The target was the twin-arginine translocation pathway signal protein from Hyphomicrobiales, possibly just one domain of it.

Target sequence: MTSRRVVLGAIGIAVAMAGGGPAHAEWRVRELQESSGSGPAIEMSYRSSGERLTMLCSAGAAFVSFAPGYRLPEVPGGIFEGHYSVDNGPLKPIRWRVTQFSAFVTARFAELFLADIAGAAQVFIKFPAVEQTYDVTPLAHHARQLKAVCRLGS

Starting minibinder: MEKLIKEAFENPGSFDQKKMKKEIRKYLKTEEEVKAIQKQLDKIAKELEEELQELDEEDESEEERKRWYILGILYVFLDKRLLELEE

Predicted complex (target, then binder):
Amino acid sequence: MTSRRVVLGAIGIAVAMAGGGPAHAEWRVRELQESSGSGPAIEMSYRSSGERLTMLCSAGAAFVSFAPGYRLPEVPGGIFEGHYSVDNGPLKPIRWRVTQFSAFVTARFAELFLADIAGAAQVFIKFPAVEQTYDVTPLAHHARQLKAVCRLGS
Amino acid sequence: MEKLIKEAFENPGSFDQKKMKKEIRKYLKTEEEVKAIQKQLDKIAKELEEELQELDEEDESEEERKRWYILGILYVFLDKRLLELEE
């Protein structure tokens, strides 16, 4: 009976971030209190060397943003195709709206992306100007919560 | 609609996600109107990104994090609205 303590995952993440051991310390998970009728939300962010990958699930919305730490060369407001791969699997298409310093996954792809990485070990992201691989094992503890809050894959 | 968007970022604690979704469907009736608001969001995103680059992760205020969340939610709602209008 190993899954009964999953409900306290947010506390477990905070402990892992404070522990300093082999935990994947660059991920941060926050559970957000309902605000103005928005309902519960969960935010997950990764930061390393000025780079940031942010994911938010809120009732009725799922978004993913990426900021590489420098100005993106693409024209702001444009939609650009990229790819991602989960656990060294096949490349899948994903579409981004580019701002000057960030890219936001378009709505349809954001839900698919979050569903794919929930419970995965790593994700490779190839954006026209950027290629990065992320260790997403810390998110595995929140896979059920992610799916429930974002209403993924139901 | 531009004013409602501006107010959401000025007062993030009062942001009502359900109300905003309804206002978008009610007032943004053409692809051109949706894209104009997306362009407004792109300017706001630039301003937010410049502010966040000046702060360490530990120094980010709850309001700045909430503004980033609102930005992402609005992009999702506007993208979904474009899909609805293309049908």
């Amino acid at each position: 009976m190993t899954s009964r303590r999953v409900v306290l995952g947010a506390i477990g993440i905070a402990v892992a971030m404070a522990g300093g051991g082999p935990a994947h310390a660059e991920w941060r998970v926050r559970e957000l209190q309902e605000s103005s009728g928005s309902g519960p939300a969960i935010e997950m962010s990764y930061r390393s060397s000025g780079e940031r990958l942010t994911m938010l699930c809120s009732a009725g919305a799922a978004f993913v943003s990426f900021a590489p730490g420098y100005r993106l060369p693409e024209v702001p407001g444009g939609i650009f195709e990229g790819h991602y791969s989960v656990d060294n699997g096949p490349l899948k298409p994903i579409r981004w709206r580019v701002t000057q310093f960030s890219a936001f996954v378009t709505a349809r792809f954001a839900e698919l992306f979050l569903a794919d990485i929930a419970g995965a070990a790593q994700v490779f992201i190839k954006f026209p100007a950027v290629e990065q691989t992320y260790d997403v094992t810390p998110l595995a503890h929140h896979a059920r919560q992610l799916k429930a809050v974002c209403r993924l894959g139901s | 609609m531009e004013k409602l968007i501006k107010e959401a970022f000025e007062n993030p604690g009062s942001f009502d996600q359900k109300k905003m979704k309804k206002e978008i469907r009610k007032y943004l009736k053409t692809e051109e109107e949706v894209k104009a608001i997306q362009k407004q969001l792109d300017k706001i995103a630039k301003e937010l990104e410049e502010e966040l680059q000046e702060l360490d992760e530990e120094d980010e205020s709850e309001e700045e994090r909430k503004r980033w969340y609102i930005l992402g939610i609005l992009y999702v709602f506007l993208d979904k609205r474009l899909l609805e209008l293309e049908e």

All structures and outcomes here were computed rather than measured, so every statement about binding is a prediction from a modelled interface.

## Positions 49 and 73

The first variant changed the binder's glutamate 49 to glutamine and isoleucine 73 to valine. Glu49 had hydrogen-bonded to a target loop, through Thr99, Ser102 and the backbone of Phe101 and Ser102. Ile73 had rested on the target's Leu56.

The modelled interface deteriorated sharply, leaving no reliable pose. Glutamine swaps a charged hydrogen-bond acceptor for a neutral amide, which may suit that loop poorly, although valine could have shared the blame.

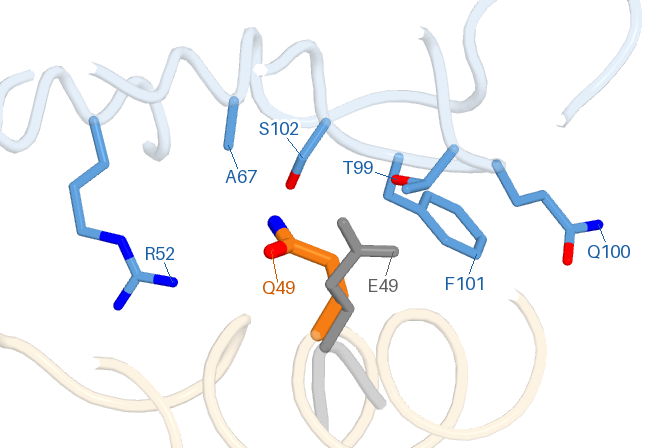
Glutamate 49 to glutamine, laid onto the earlier pose near Thr99, Phe101 and Ser102, with the old side chain gray, the new one orange and target residues blue. Each close-up shows one of several predicted models, with close polar atoms joined by dashes; the discussion ignores those that don't recur across predictions.

## Position 79

Next came aspartate 79 to asparagine. Asp79 had lain against the target's Thr106 and Ala107, hydrogen-bonding to the latter's backbone.

The modelled interface deteriorated, and the binder's placement became uncertain. The two side chains are similar in size, so the charged carboxylate was probably what mattered.

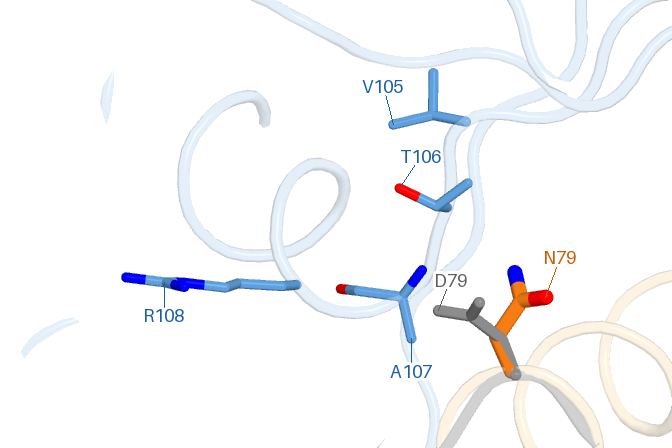
Aspartate 79 to asparagine, laid onto the earlier pose beside Thr106 and Ala107.

## Positions 57 and 80

This variant combined glutamate 57 to tryptophan with lysine 80 to phenylalanine. The old residues had formed salt bridges with the target's Arg28 and Glu111, respectively.

The modelled interface held level. Trp57 lay against Arg47 and Arg52, while Phe80 kept lysine's contact with Ala107. Aromatic packing may have offset the lost bridges, or those bridges contributed little.

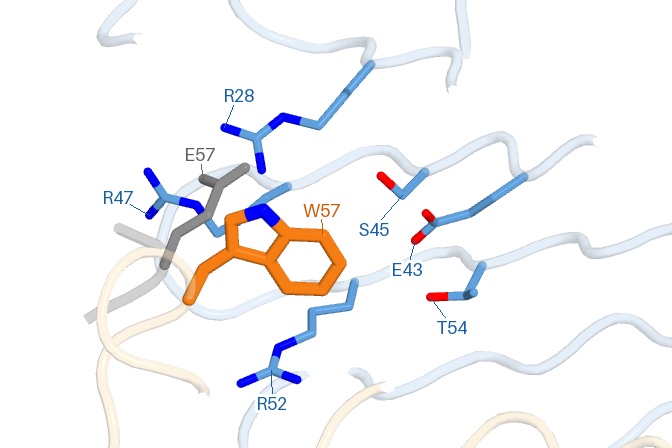
Glutamate 57 to tryptophan near Arg28, Arg47 and Arg52.

## Positions 17 and 71

Glutamine 17 to histidine came with leucine 71 to isoleucine. Gln17 had touched the target's Ser38 and hydrogen-bonded to Ser58, and Leu71 had met Phe104.

Little changed in the modelled interface. His17 touched Ala59 instead, and Ile71 stayed on Phe104, suggesting some latitude at both positions.

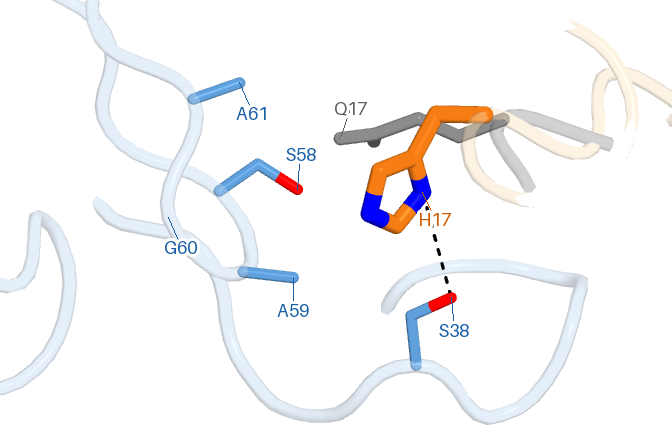
Glutamine 17 to histidine near Ser38, Ser58 and Ala59.

## Positions 65 and 72

The mutations were arginine 65 to tyrosine and glycine 72 to asparagine. Arg65 had sat against the target's like-charged Arg30, while Gly72 only grazed Phe63 and Phe104.

The modelled interface deteriorated and the binder shifted. Tyr65 hydrogen-bonded to the target's Glu43, and Asn72 to Ser65 while touching Phe63. These gains did not explain the decline, though asparagine may have crowded the space glycine left.

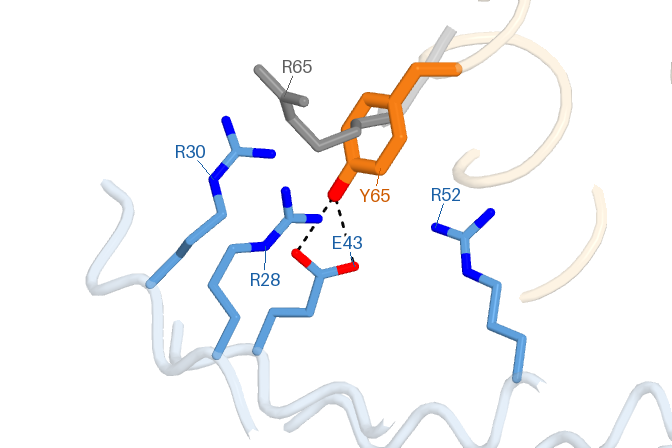
Arginine 65 to tyrosine near Arg30 and Glu43.

## Position 49

Glutamate 49 to methionine was tried alone, replacing the residue bonded to the target's Thr99–Ser102 loop.

A steep deterioration of the modelled interface followed, with no dependable pose. Methionine offers length but no carboxylate, so the loop's hydroxyls and backbone amides presumably lost a key partner.

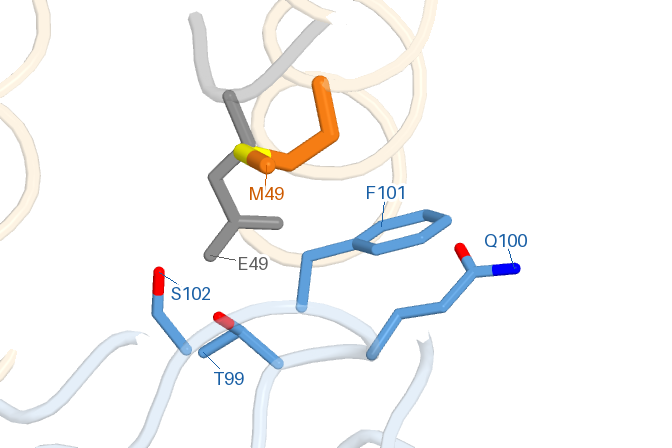
Glutamate 49 to methionine beside Thr99, Phe101 and Ser102.

## Positions 14 and 75

Serine 14 to valine accompanied tyrosine 75 to valine. Ser14 had just brushed the target's Ser36, whereas Tyr75 had spread across Arg97, Thr99 and Phe104.

The modelled interface deteriorated, and no clear pose emerged. Losing tyrosine's broad surface seemed the likelier cause, though neither mutation was isolated.

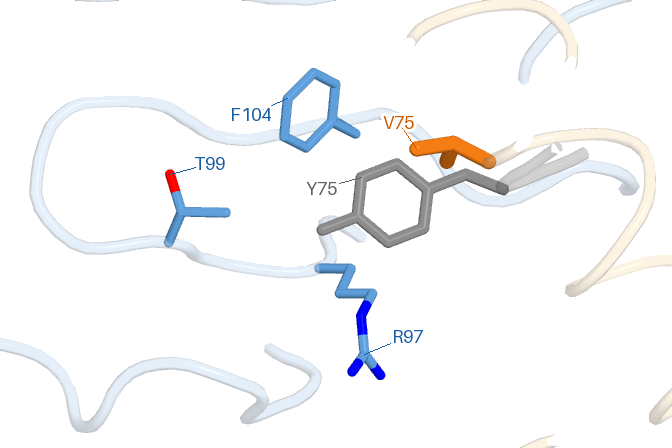
Tyrosine 75 to valine near Arg97, Thr99 and Phe104.

## Positions 75 and 79

Here tyrosine 75 to glutamine joined aspartate 79 to asparagine, altering the contacts with the target's Phe104 patch and Ala107 backbone.

Again the modelled interface deteriorated, without a trustworthy pose. Asn79 had done that alone, so little could be concluded about Gln75.

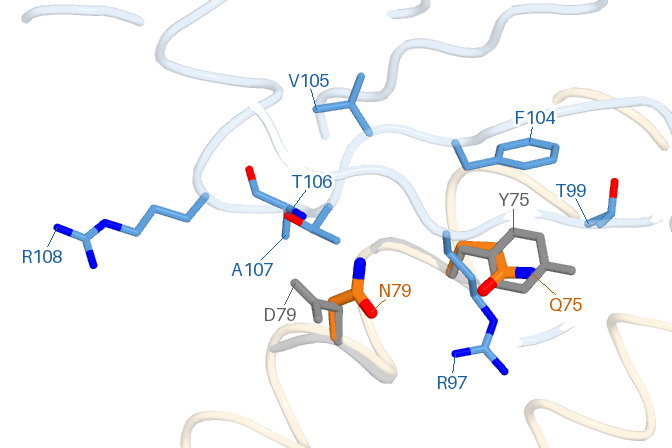
Tyrosine 75 to glutamine and aspartate 79 to asparagine, laid onto the earlier pose near Arg97, Phe104 and Ala107.

## Positions 71 and 75

This variant paired leucine 71 to phenylalanine with tyrosine 75 to leucine. Both old residues had leaned on the target's Phe104, and Tyr75 also on Arg97 and Thr99.

The modelled interface was essentially unchanged. Leu75 retained Phe104, and Phe71 reached both Phe104 and Thr99. The new ring may have covered some of the surface tyrosine vacated.

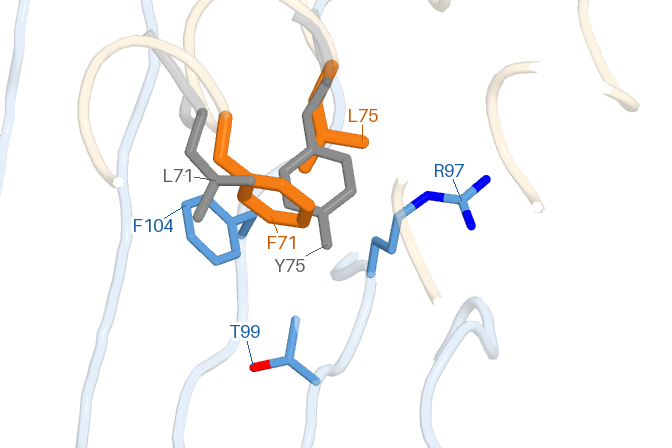
Leucine 71 to phenylalanine and tyrosine 75 to leucine near Thr99 and Phe104.

## Positions 72 and 76

Glycine 72 to alanine was combined with valine 76 to serine. Gly72 had scarcely reached the target's Phe63 and Phe104, while Val76 had contacted Phe63 and Ala107.

The modelled interface neither improved nor deteriorated. Both new residues touched Phe63, but position 76 lost Ala107. A small packing gain may have balanced a small loss.

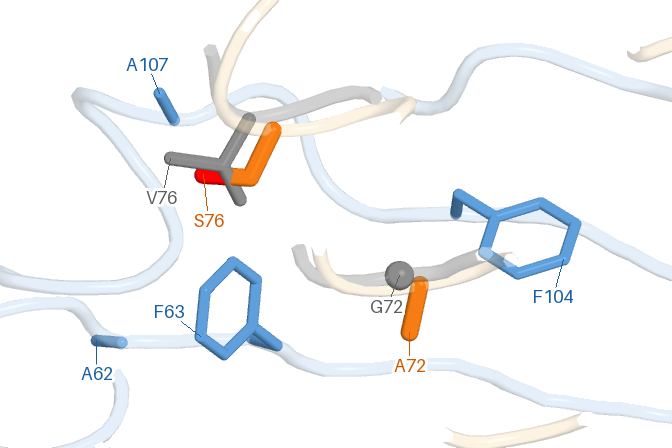
Glycine 72 to alanine and valine 76 to serine near Phe63 and Ala107.

## Positions 52 and 65

Leucine 52 to aspartate came with arginine 65 to lysine. The binder's Leu52 had skimmed the target's Arg52, and Arg65 had adjoined Arg30.

The result was a deteriorated modelled interface with an unresolved pose. The earlier contacts offered no clear explanation, and either mutation could have been responsible.

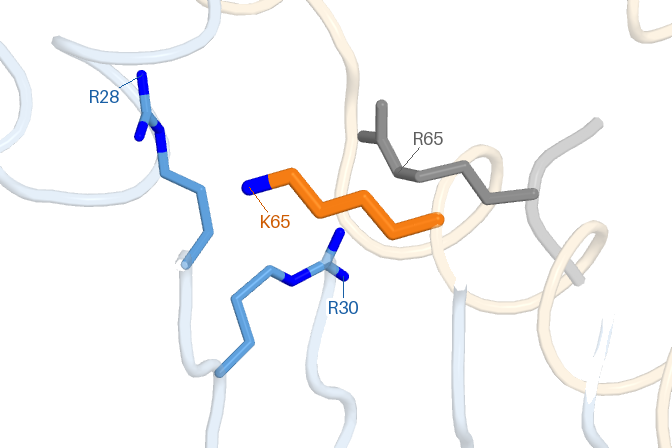
Arginine 65 to lysine near Arg28 and Arg30.

## Positions 49 and 69

Next were glutamate 49 to lysine and tyrosine 69 to glutamate. Glu49 had gripped the target's Thr99–Ser102 loop. Tyr69 had covered Leu32, Glu43 and Leu56 and hydrogen-bonded to Glu43.

The modelled interface deteriorated severely, and no credible pose remained. Both mutations were plausible causes: lysine cannot accept the loop's hydrogen bonds, and Glu69 would bring negative charge toward Glu43.

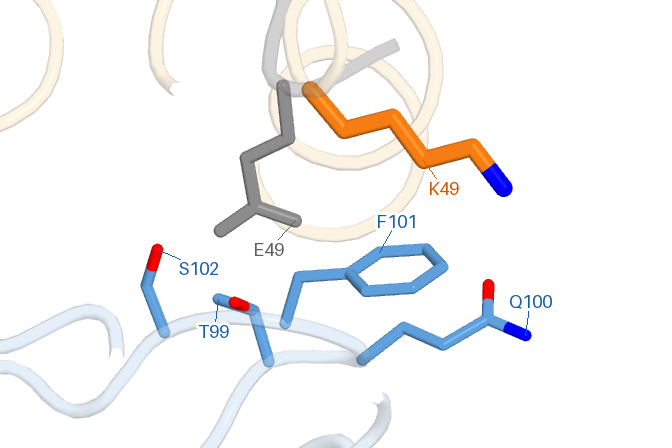
Glutamate 49 to lysine, laid onto the earlier pose by Thr99, Phe101 and Ser102.

## Position 68

Tryptophan 68 to phenylalanine was made alone. Trp68 had rested on the target's Ser102 and Phe104.

The modelled interface improved, and this variant replaced the starting sequence as the working design. The binder shifted, placing Phe68 against the target's Glu43 and Phe63. The binder's Leu48 gained Phe63 and Phe104, and Leu41 reached Arg97. Meanwhile Gln38 and Asp42 lost their packing and salt bridge with Arg97, respectively, and Ala45 left Thr99. The smaller ring probably let the helices settle more snugly over the target's aromatic residues.

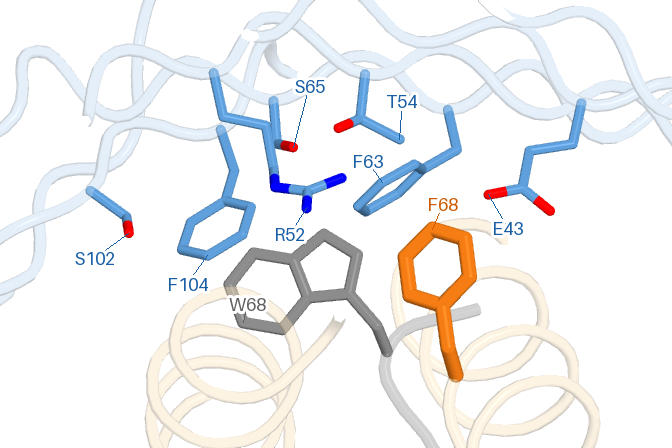
Tryptophan 68 to phenylalanine among Glu43, Phe63, Ser102 and Phe104.

## Positions 16 and 38

Aspartate 16 to leucine and glutamine 38 to glutamate followed. In the working design, Asp16 had no consistent target contact and Gln38 only brushed Arg97.

The modelled interface improved again, and both mutations were carried forward. Leu16 merely grazed the target's Ala59 and Glu38 had no stable partner, so their own contacts did not explain the gain. The effect may have been indirect: the binder's Asp59 gained salt bridges with Arg28 and Arg30, and Phe77 met Ala61, although Leu52 and Tyr69 lost some packing.

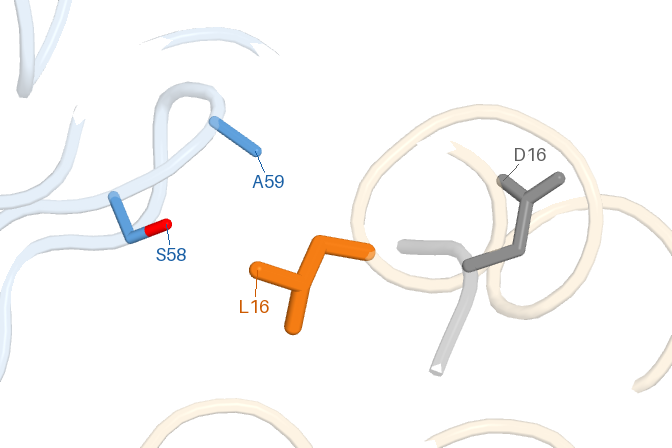
Aspartate 16 to leucine near Ser58 and Ala59, with the old binder laid onto the new pose.

## Positions 72 and 83

This variant joined glycine 72 to alanine with leucine 83 to glutamate. Gly72 had hardly touched the target's Phe63, and Leu83 had lain against Arg108.

With an improved modelled interface, it became the working design. Ala72 now pressed on Phe63, while Glu83 only skirted Thr106, Ala107 and Arg108. Elsewhere, the binder's Lys21 was no longer close to the like-charged Arg151, but Tyr75 lost a hydrogen bond to Arg97 and Ile73 left Ala61. Alanine may have filled a small gap and steadied the helix. Its earlier trial, with Ser76 and another pose, had been neutral, and the credit here could not be divided.

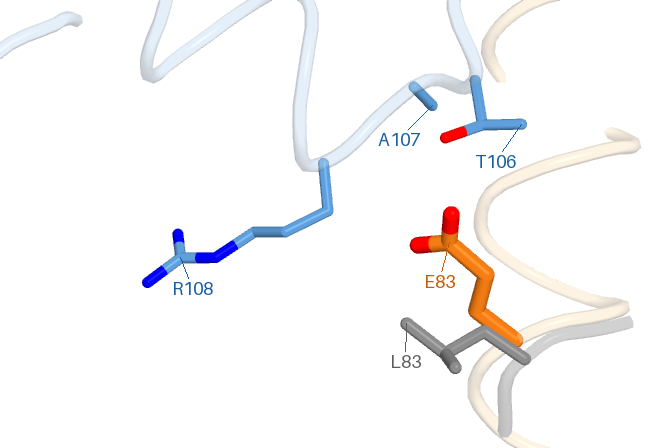
Leucine 83 to glutamate near Thr106, Ala107 and Arg108.

## Positions 46 and 49

Lysine 46 to isoleucine came with glutamate 49 to leucine. Lys46 had lightly touched the target's Thr99, and Glu49 still hydrogen-bonded to the Thr99–Ser102 loop.

The modelled interface deteriorated greatly. Ile46 remained marginal, and Leu49 touched Phe101 but made none of glutamate's hydrogen bonds. That loss probably outweighed a restored bond from Tyr75 to Arg97 and new salt bridges from Glu83 and Glu87 to the target's Arg108.

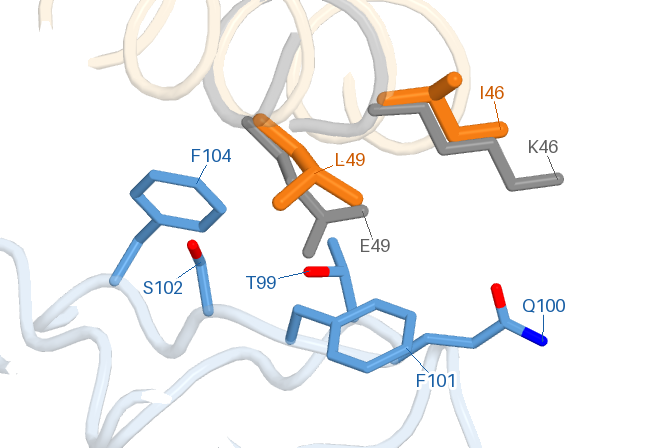
Lysine 46 to isoleucine and glutamate 49 to leucine near Thr99, Phe101 and Ser102.

## What the predictions favored

The best design carried Leu16, Glu38, Phe68, Ala72 and Glu83. Its modelled interface was confidently placed and greatly improved over the start.

Final sequence: MEKLIKEAFENPGSFLQKKMKKEIRKYLKTEEEVKAIEKQLDKIAKELEEELQELDEEDESEEERKRFYILAILYVFLDKRLEELEE

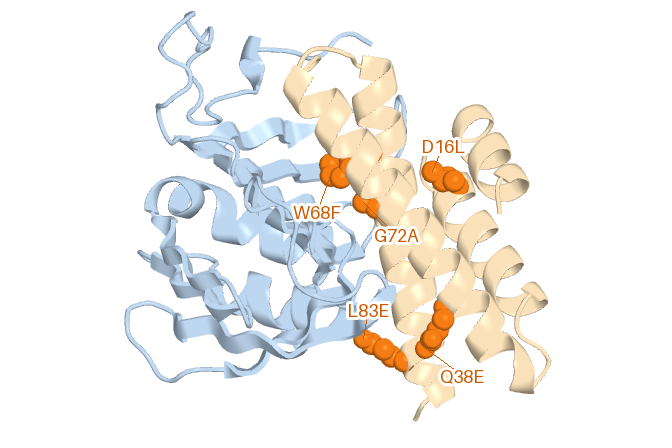
The final complex, with the target pale blue, the binder pale orange and the side chains that differ from the start as orange spheres.

Above all, the predictions favored carboxylates facing the target's loop and backbone donors: Glu49 at Thr99–Ser102, and Asp79 at Ala107, where it also bridged to Arg97.

Between these lay a nonpolar core around the target's Leu56, Phe63 and Phe104. There the predictions preferred phenylalanine to tryptophan at binder position 68 and accommodated a small alanine at 72. Leu48, Tyr75 and Val76 added packing, and Tyr69 combined packing with a hydrogen bond to Glu43.

Around the edge, the binder's Asp56, Asp59 and Glu60 paired with the target's cluster of Arg28, Arg30, Arg47 and Arg52, though their individual contributions were untested. Positions 17, 57, 71 and 80 appeared tolerant in the starting pose.

The clearest things to avoid were replacing Glu49 and neutralizing Asp79. With less certainty, since those mutations came in pairs, the predictions also argued against replacing Arg65, putting an acid at 69, or shrinking Tyr75 without making up its packing.